# Substitutions in a minibinder against a bacterial L,D-TPase

The target was a bacterial L,D-TPase catalytic domain-containing protein.

Target sequence: MLDLVASLVVDLSDQKLTVYNSNHDVVRVIPVSTGKASTPTPIFDTKVFTKYRAVTLRGRTYTVPGVPYTMCVSANEAICMHAAPWQENAGKAFGVPRSNGCVRMPLAHARWLFENTPKGTPVSIQA

Starting binder sequence: NEMSEEEKEEFRKFIKLMLMGMKESKKQIKDLGNPSKQDLENYSDMMKEYADFILAYKDLASKEILKELKDILFN

The two are predicted to dock like this:
């Protein structure tokens, strides 16, 4: 039996998220924006813990309400993957680091990933 | 632009959410007491991102929203 989304790999160097199915075939490659050098996304192996169709994300000095298609990959929800309409719709390209640590992606990709990625899906964040 | 009326309404809602986020973020930085250099940079980056989005879609923003945006940025 083939699972369409079986594992996710975030490549910090290439600013890409690769989706693998249960046969280890590449299903999709998504351009992302991960943490800036001053606020890096941590390197670690993890899993999808929580999913929110929309959620308010709070940092120490900022609040981002209504963030769509959010999947958190740390138990304390400090590191999540999500759409970033504020970046995308202002014409700021993905594929370069821009965030305060989370993995930002285009809305259409975030929706697809959210709808096809179960909780517990392995996620590896790599250099 | 070429957005459907449903898409326009979704963007109007998101403009309001981003403005609320700017207001809350401004309160957070004021309440922090002794923010670090990194705290101030993170705040400024996000405020700029909120503002850039709202201004990119200013034709969907009411005059009241644009006034609030200016007030937040310059007060």
């Amino acid at each position: 039996m083939l699972d369409l989304v079986a594992s996710l790999v975030v490549d910090l160097s290439d600013q890409k998220l690769t989706v693998y199915n249960s046969n280890h075939d590449v299903v999709r490659v998504i351009p992302v924006s991960t943490g800036k050098a001053s606020t890096p996304t941590p390197i670690f192996d993890t899993k999808v813990f929580t999913k929110y169709r929309a959620v308010t994300l709070r940092g120490r000095t900022y609040t981002v309400p209504g963030v769509p298609y959010t999947m958190c990959v740390s138990a304390n929800e400090a590191i999540c993957m999500h759409a970033a309409p504020w970046q995308e719709n202002a014409g700021k390209a993905f594929g370069v680091p821009r965030s305060n640590g989370c993995v930002r992606m285009p809305l259409a990709h975030a929706r697809w990933l959210f709808e096809n990625t179960p909780k517990g899906t392995p996620v590896s964040i790599q250099a | 632009n070429e957005m459907s009326e449903e898409e326009k309404e979704e963007f109007r809602k998101f403009i309001k959410l981003m403005l609320m986020g700017m207001k809350e973020s401004k309160k957070q930085i004021k309440d922090l007491g002794n923010p670090s250099k990194q705290d101030l940079e993170n705040y400024s980056d996000m405020m700029k991102e909120y503002a850039d989005f709202i201004l990119a879609y200013k034709d969907l923003a009411s005059k009241e929203i644009l006034k609030e945006l200016k007030d937040i940025l310059f007060n």

All structures and binding effects here were computed, and experiments would be needed to confirm them.

## G21->W

Replacing G21 in the binder's first helix with tryptophan sharply reduced predicted binding. The glycine had only grazed target T63 and P65, and with tryptophan there the model could not place the binder reliably. Glycine has no side chain, so it probably let the helix lie close to this target loop, leaving too little room for an indole ring. The starting design remained the reference.

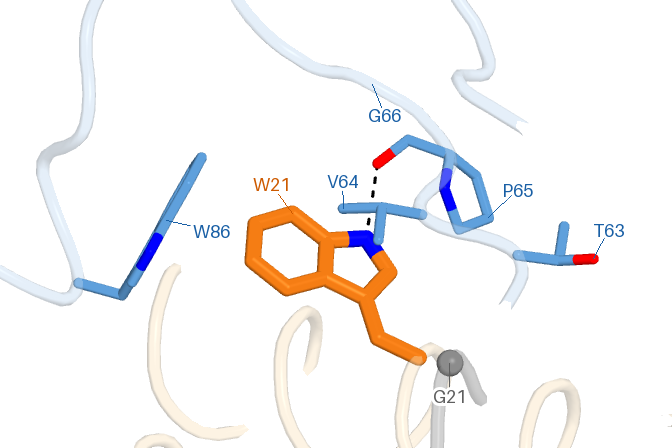
G21->W near target T63, P65 and W86, with the old side chain in gray, the new one in orange and target residues in blue. Each close-up shows one of several predicted models, with close polar atoms joined by dashes; the description keeps to bonds found in a majority of the models.

## S25->M

One turn along the same helix, S25->M was strongly disfavored by the calculation. The serine had rested against target Y62 and hydrogen-bonded to the backbone of target T63, whereas the variant had no dependable binding geometry. Methionine lacks the hydroxyl and is much longer, so both a missing bond and crowding may have contributed.

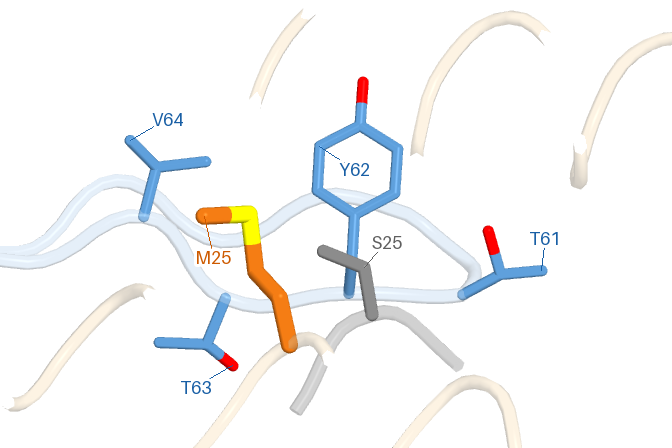
S25->M beside target T61, Y62, T63 and V64.

## F53->M

In the binder's second helix, F53->M left predicted binding essentially unchanged. Methionine touched target W86 and N89 just as phenylalanine had, and binder Y50 picked up a contact with W86. A flexible hydrophobic chain could apparently stand in for the ring, but with no clear gain the reference kept F53.

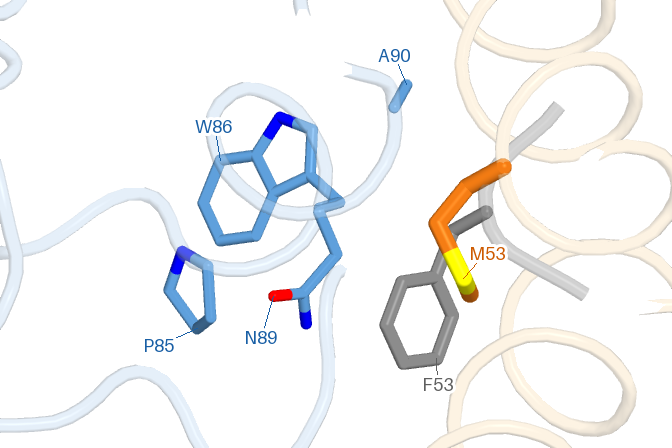
F53->M with target P85, W86, N89 and A90.

## Y50->D

The variant carrying Y50->D, also in the second helix, was about as likely to bind as the reference, by the model. Tyrosine had contacted target V64 and hydrogen-bonded to the backbone of target T63. Aspartate made no lasting contact, and binder Q28 lost its own bond to that backbone. These interactions seemingly brought little net benefit, perhaps because polar groups must give up bonds to water to enter an interface. The substitution was not kept.

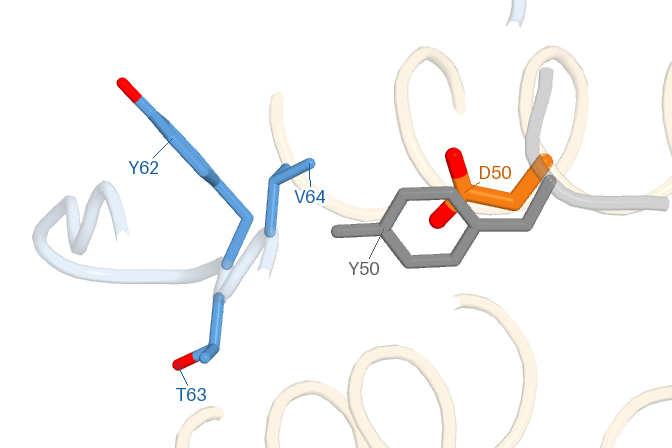
Y50->D near target Y62, T63 and V64.

## Y57->N

With Y57->N, farther along the second helix, predicted binding was improved. Where tyrosine had simply leaned against target N89, asparagine formed a hydrogen bond to its backbone. The short amide plausibly had a suitable reach for a polar group that the larger ring had left unpaired. This variant became the reference.

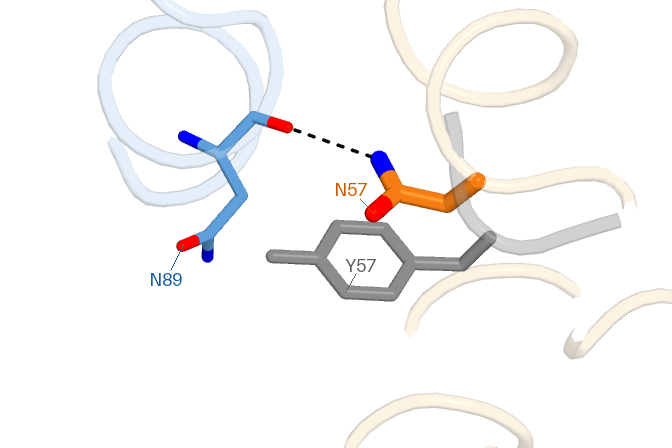
Y57->N next to target N89.

## D52->M

Adding D52->M to the second helix gave what was expected to be a much weaker binder. Aspartate had lain against target K92 and formed a salt bridge with it, while the uncharged methionine found no consistent partner. Binder N57 also lost its backbone hydrogen bond, and binder F14 lost contact with target W86. New contacts from binder D39 and N42 to target T61 and Y62 evidently did not compensate. The charge pair probably helped hold this end of the interface in place, and D52 stayed.

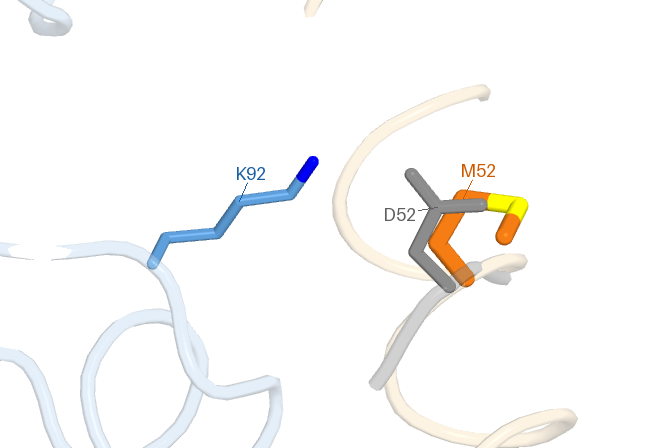
D52->M next to target K92.

## Y43->F

Removing a hydroxyl from the second helix through Y43->F made no appreciable difference to predicted binding. Both rings only brushed target T61, which suggested that the hydroxyl had little to do at the interface. The reference retained its tyrosine.

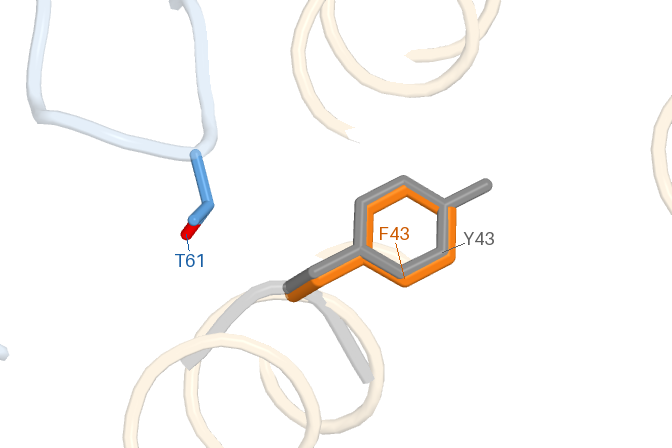
Y43->F beside target T61.

## Y43->S

At the same position, Y43->S was neither favored nor disfavored by the calculation. Serine kept the faint contact with target T61, although binder Q28 stopped resting on that residue. Even the ring therefore seemed dispensable for modelled binding, as might be expected at the edge of an interface. The reference did not change.

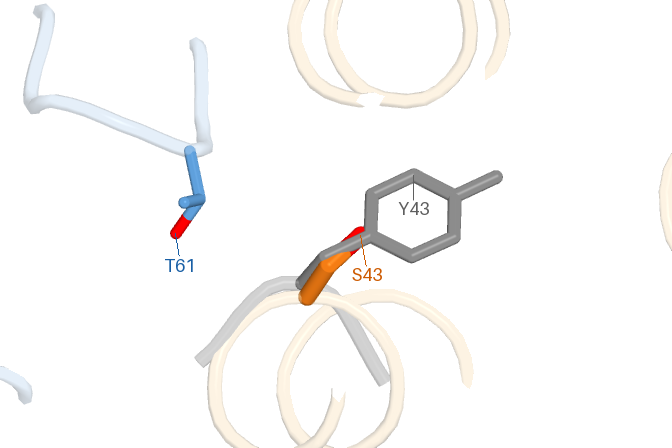
Y43->S beside target T61.

## F53->I

The second-helix substitution F53->I made the design far less likely to bind, by the model. Isoleucine touched target A90 in place of W86 and N89. Binder F14 also came away from target W86, and binder D52 no longer lay against target K92. Binder K48 moved clear of the like-charged K92, and binder D39 and N42 gained contacts, but these changes did not rescue the variant. Unlike phenylalanine and methionine, isoleucine branches at the beta carbon, so it probably put bulk near the helix while falling short of W86. It was discarded.

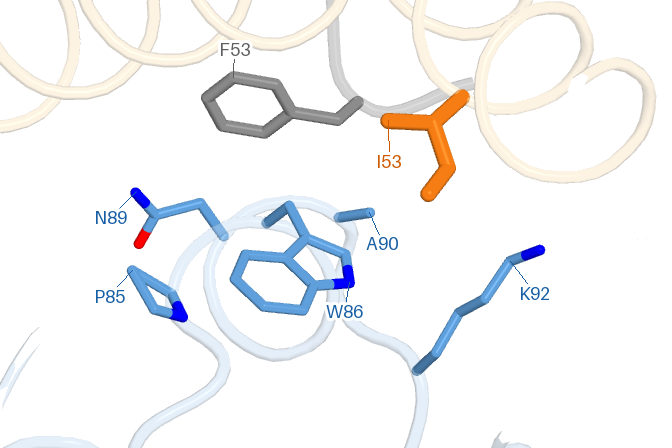
F53->I among target W86, N89, A90 and K92.

## M46->L

Predicted binding was reduced by M46->L in the second helix. Both side chains sat against target Y62, so the contacts did not explain the difference. Slender, flexible methionine may have fitted beside the ring more easily than forked leucine. The reference kept M46.

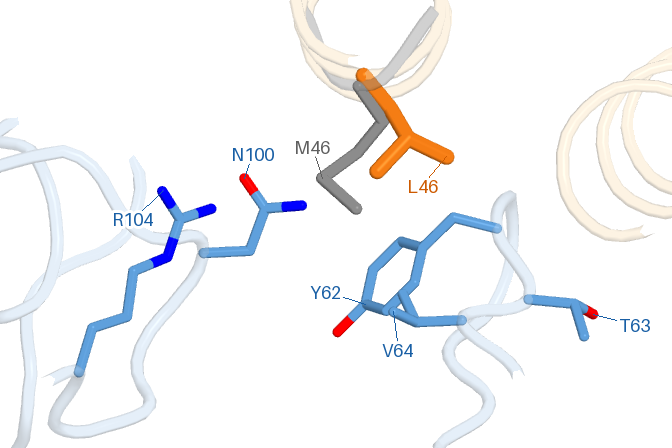
M46->L with target Y62, V64, N100 and R104.

## S25->A

Back in the first helix, S25->A greatly reduced predicted binding. Alanine touched target T63 but had neither serine's hydrogen bond to that backbone nor its contact with target Y62. The whole binder shifted: its F11, L17 and E24 left target N89, P65 and T63, respectively, while its E10 reached target Y69 and R111 and its F11 met target L107.

Since both a smaller and a larger nonpolar side chain had fared badly, crowding alone was an unlikely explanation. The serine hydroxyl probably helped fix the helix in register with the target loop, and S25 was retained.

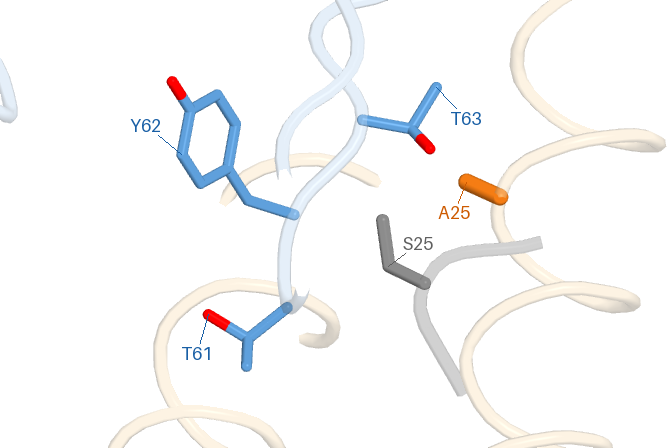
S25->A beside target T61, Y62 and T63.

## F53->V

The calculation strongly disfavored F53->V in the second helix. Like isoleucine, valine exchanged target W86 and N89 for A90, and binder D52 again lost its close fit against target K92. The repeated pattern supported the inference that hydrophobicity was insufficient here without the length and shape to reach W86. The reference stayed as it was.

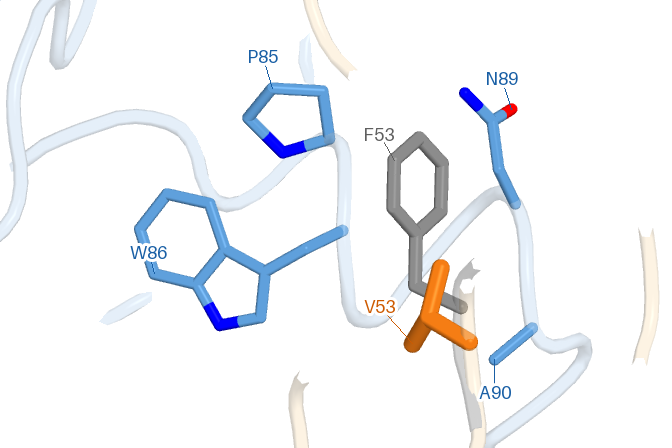
F53->V near target P85, W86, N89 and A90.

## L17->W

The variant with L17->W in the first helix was expected to be a far weaker binder. Tryptophan preserved leucine's contact with target P65 and extended to G66, but the neighboring binder F14 lost its hold on target W86. Accommodating the large ring may have disturbed a more useful contact than the one it added. Leucine was kept.

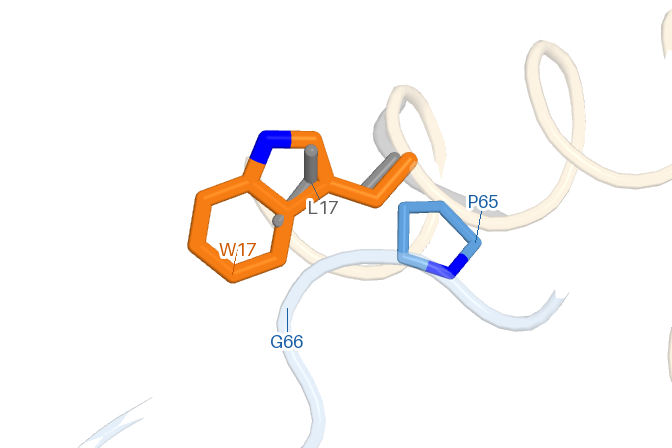
L17->W against target P65 and G66.

## F11->R

Earlier in the first helix, F11->R was favored by the calculation. Arginine lay against target N89 as phenylalanine had, with no new hydrogen bond or salt bridge to account for the gain. One possibility was that a long chain with a water-compatible tip suited this polar neighbor better than an aromatic ring. The new reference carried F11->R + Y57->N.

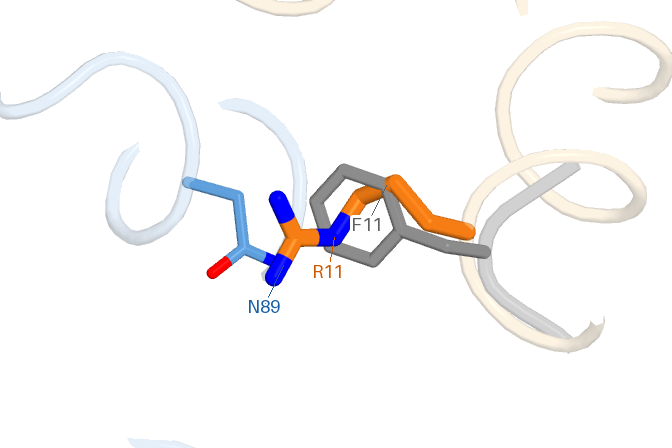
F11->R next to target N89.

## Y50->I

Introducing Y50->I into the second helix made the design more likely to bind, by the model. Isoleucine gave up tyrosine's contacts with target T63 and V64 and settled against target W86. Meanwhile, binder M18 and M46 both gained contact with target V64.

Aspartate had already suggested that the tyrosine was expendable, but had supplied nothing in its place. A compact hydrophobic residue probably let the surrounding nonpolar side chains fit together more closely. The reference became F11->R + Y50->I + Y57->N.

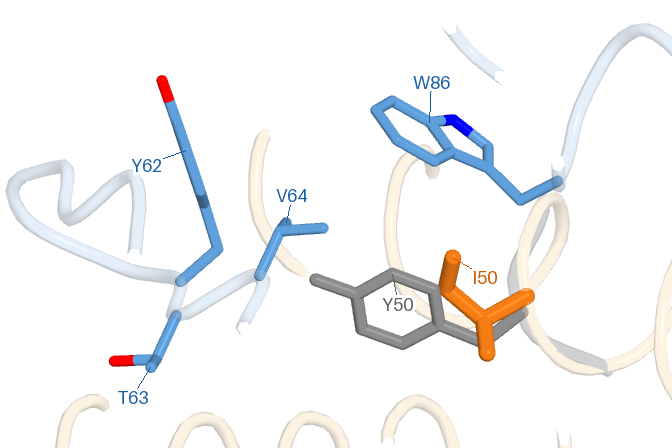
Y50->I among target Y62, T63, V64 and W86.

## Q28->T

After Q28->T in the first helix, predicted binding was about the same. Glutamine had hydrogen-bonded to the backbones of target G59 and T63 and to the T63 side chain, besides touching target T61 and Y62. The shorter threonine kept only the T61 contact. That network may have been worth less than it looked, given the cost of ordering a flexible side chain and displacing water. The reference kept Q28.

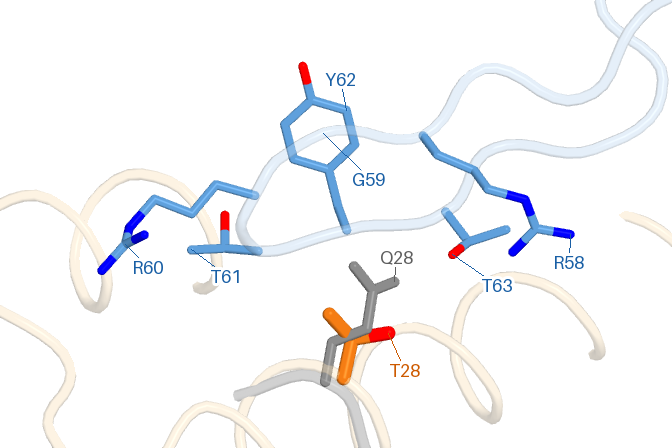
Q28->T alongside target residues R58 through T63.

## F53->R

Placing arginine in the second helix with F53->R severely reduced predicted binding. Phenylalanine had nestled against target W86 and N89, but the variant yielded no trustworthy arrangement of the complex. Arginine had ample length, so the likely problem was a charged group in a spot suited to nonpolar packing. The substitution was dropped.

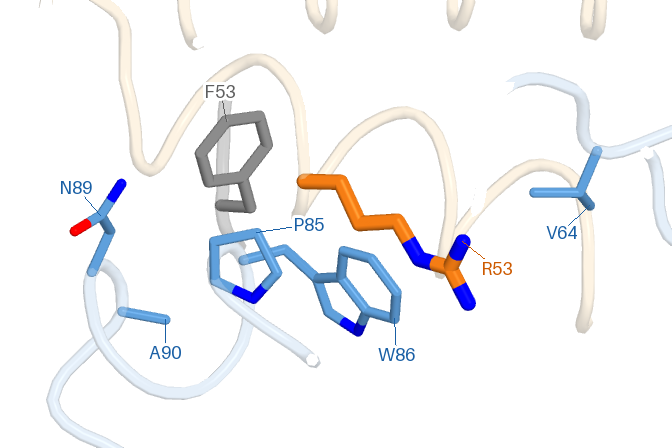
F53->R with target V64, P85, W86, N89 and A90.

## F11->R + Y50->I + Y57->N

The best design overall combined these three substitutions and was expected to be a much stronger binder than the starting sequence, with a confidently modelled interface.

Final binder sequence: NEMSEEEKEERRKFIKLMLMGMKESKKQIKDLGNPSKQDLENYSDMMKEIADFILANKDLASKEILKELKDILFN

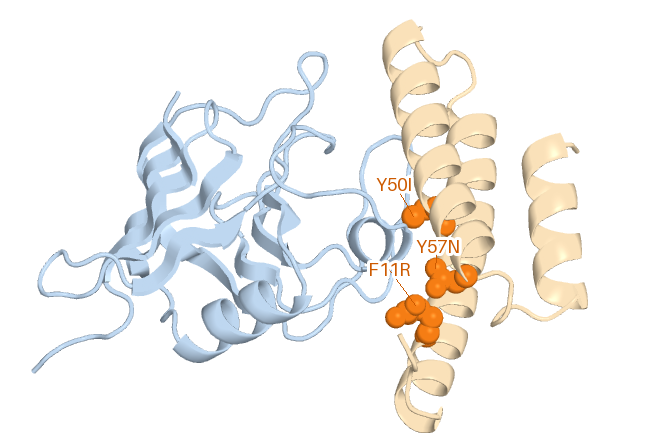
The whole final complex, with the target in pale blue, the binder in pale orange and the side chains that differ from the start as orange spheres.

## What the predictions favored

Along the target loop from R58 to P65, the predictions favored a closely fitting first helix, with glycine at binder position 21 and serine at 25 bonding to the target T63 backbone. Around target Y62, V64, P65 and W86, they favored a hydrophobic surface formed by binder F14, L17, M18, M46, I50 and F53. Shape mattered within it: binder position 50 did best with isoleucine, 46 preferred methionine to leucine, and 53 called for a nonpolar side chain able to reach target W86, either phenylalanine or methionine.

Beside target N89, the calculation preferred polar residues to aromatic ones, with arginine at binder position 11 and asparagine at 57. It also favored an acidic residue at 52, opposite target K92. Binder E24, D39, D45 and E49 formed further salt bridges with target R58, R60, K36 and R104, respectively, though their importance was not tested. Binder positions 28 and 43 tolerated the replacements tried.

By these predictions, the things to avoid in the binder were very bulky residues at 17 or 21, loss of the serine at 25 or the charge at 52, and a beta-branched or positively charged side chain at 53.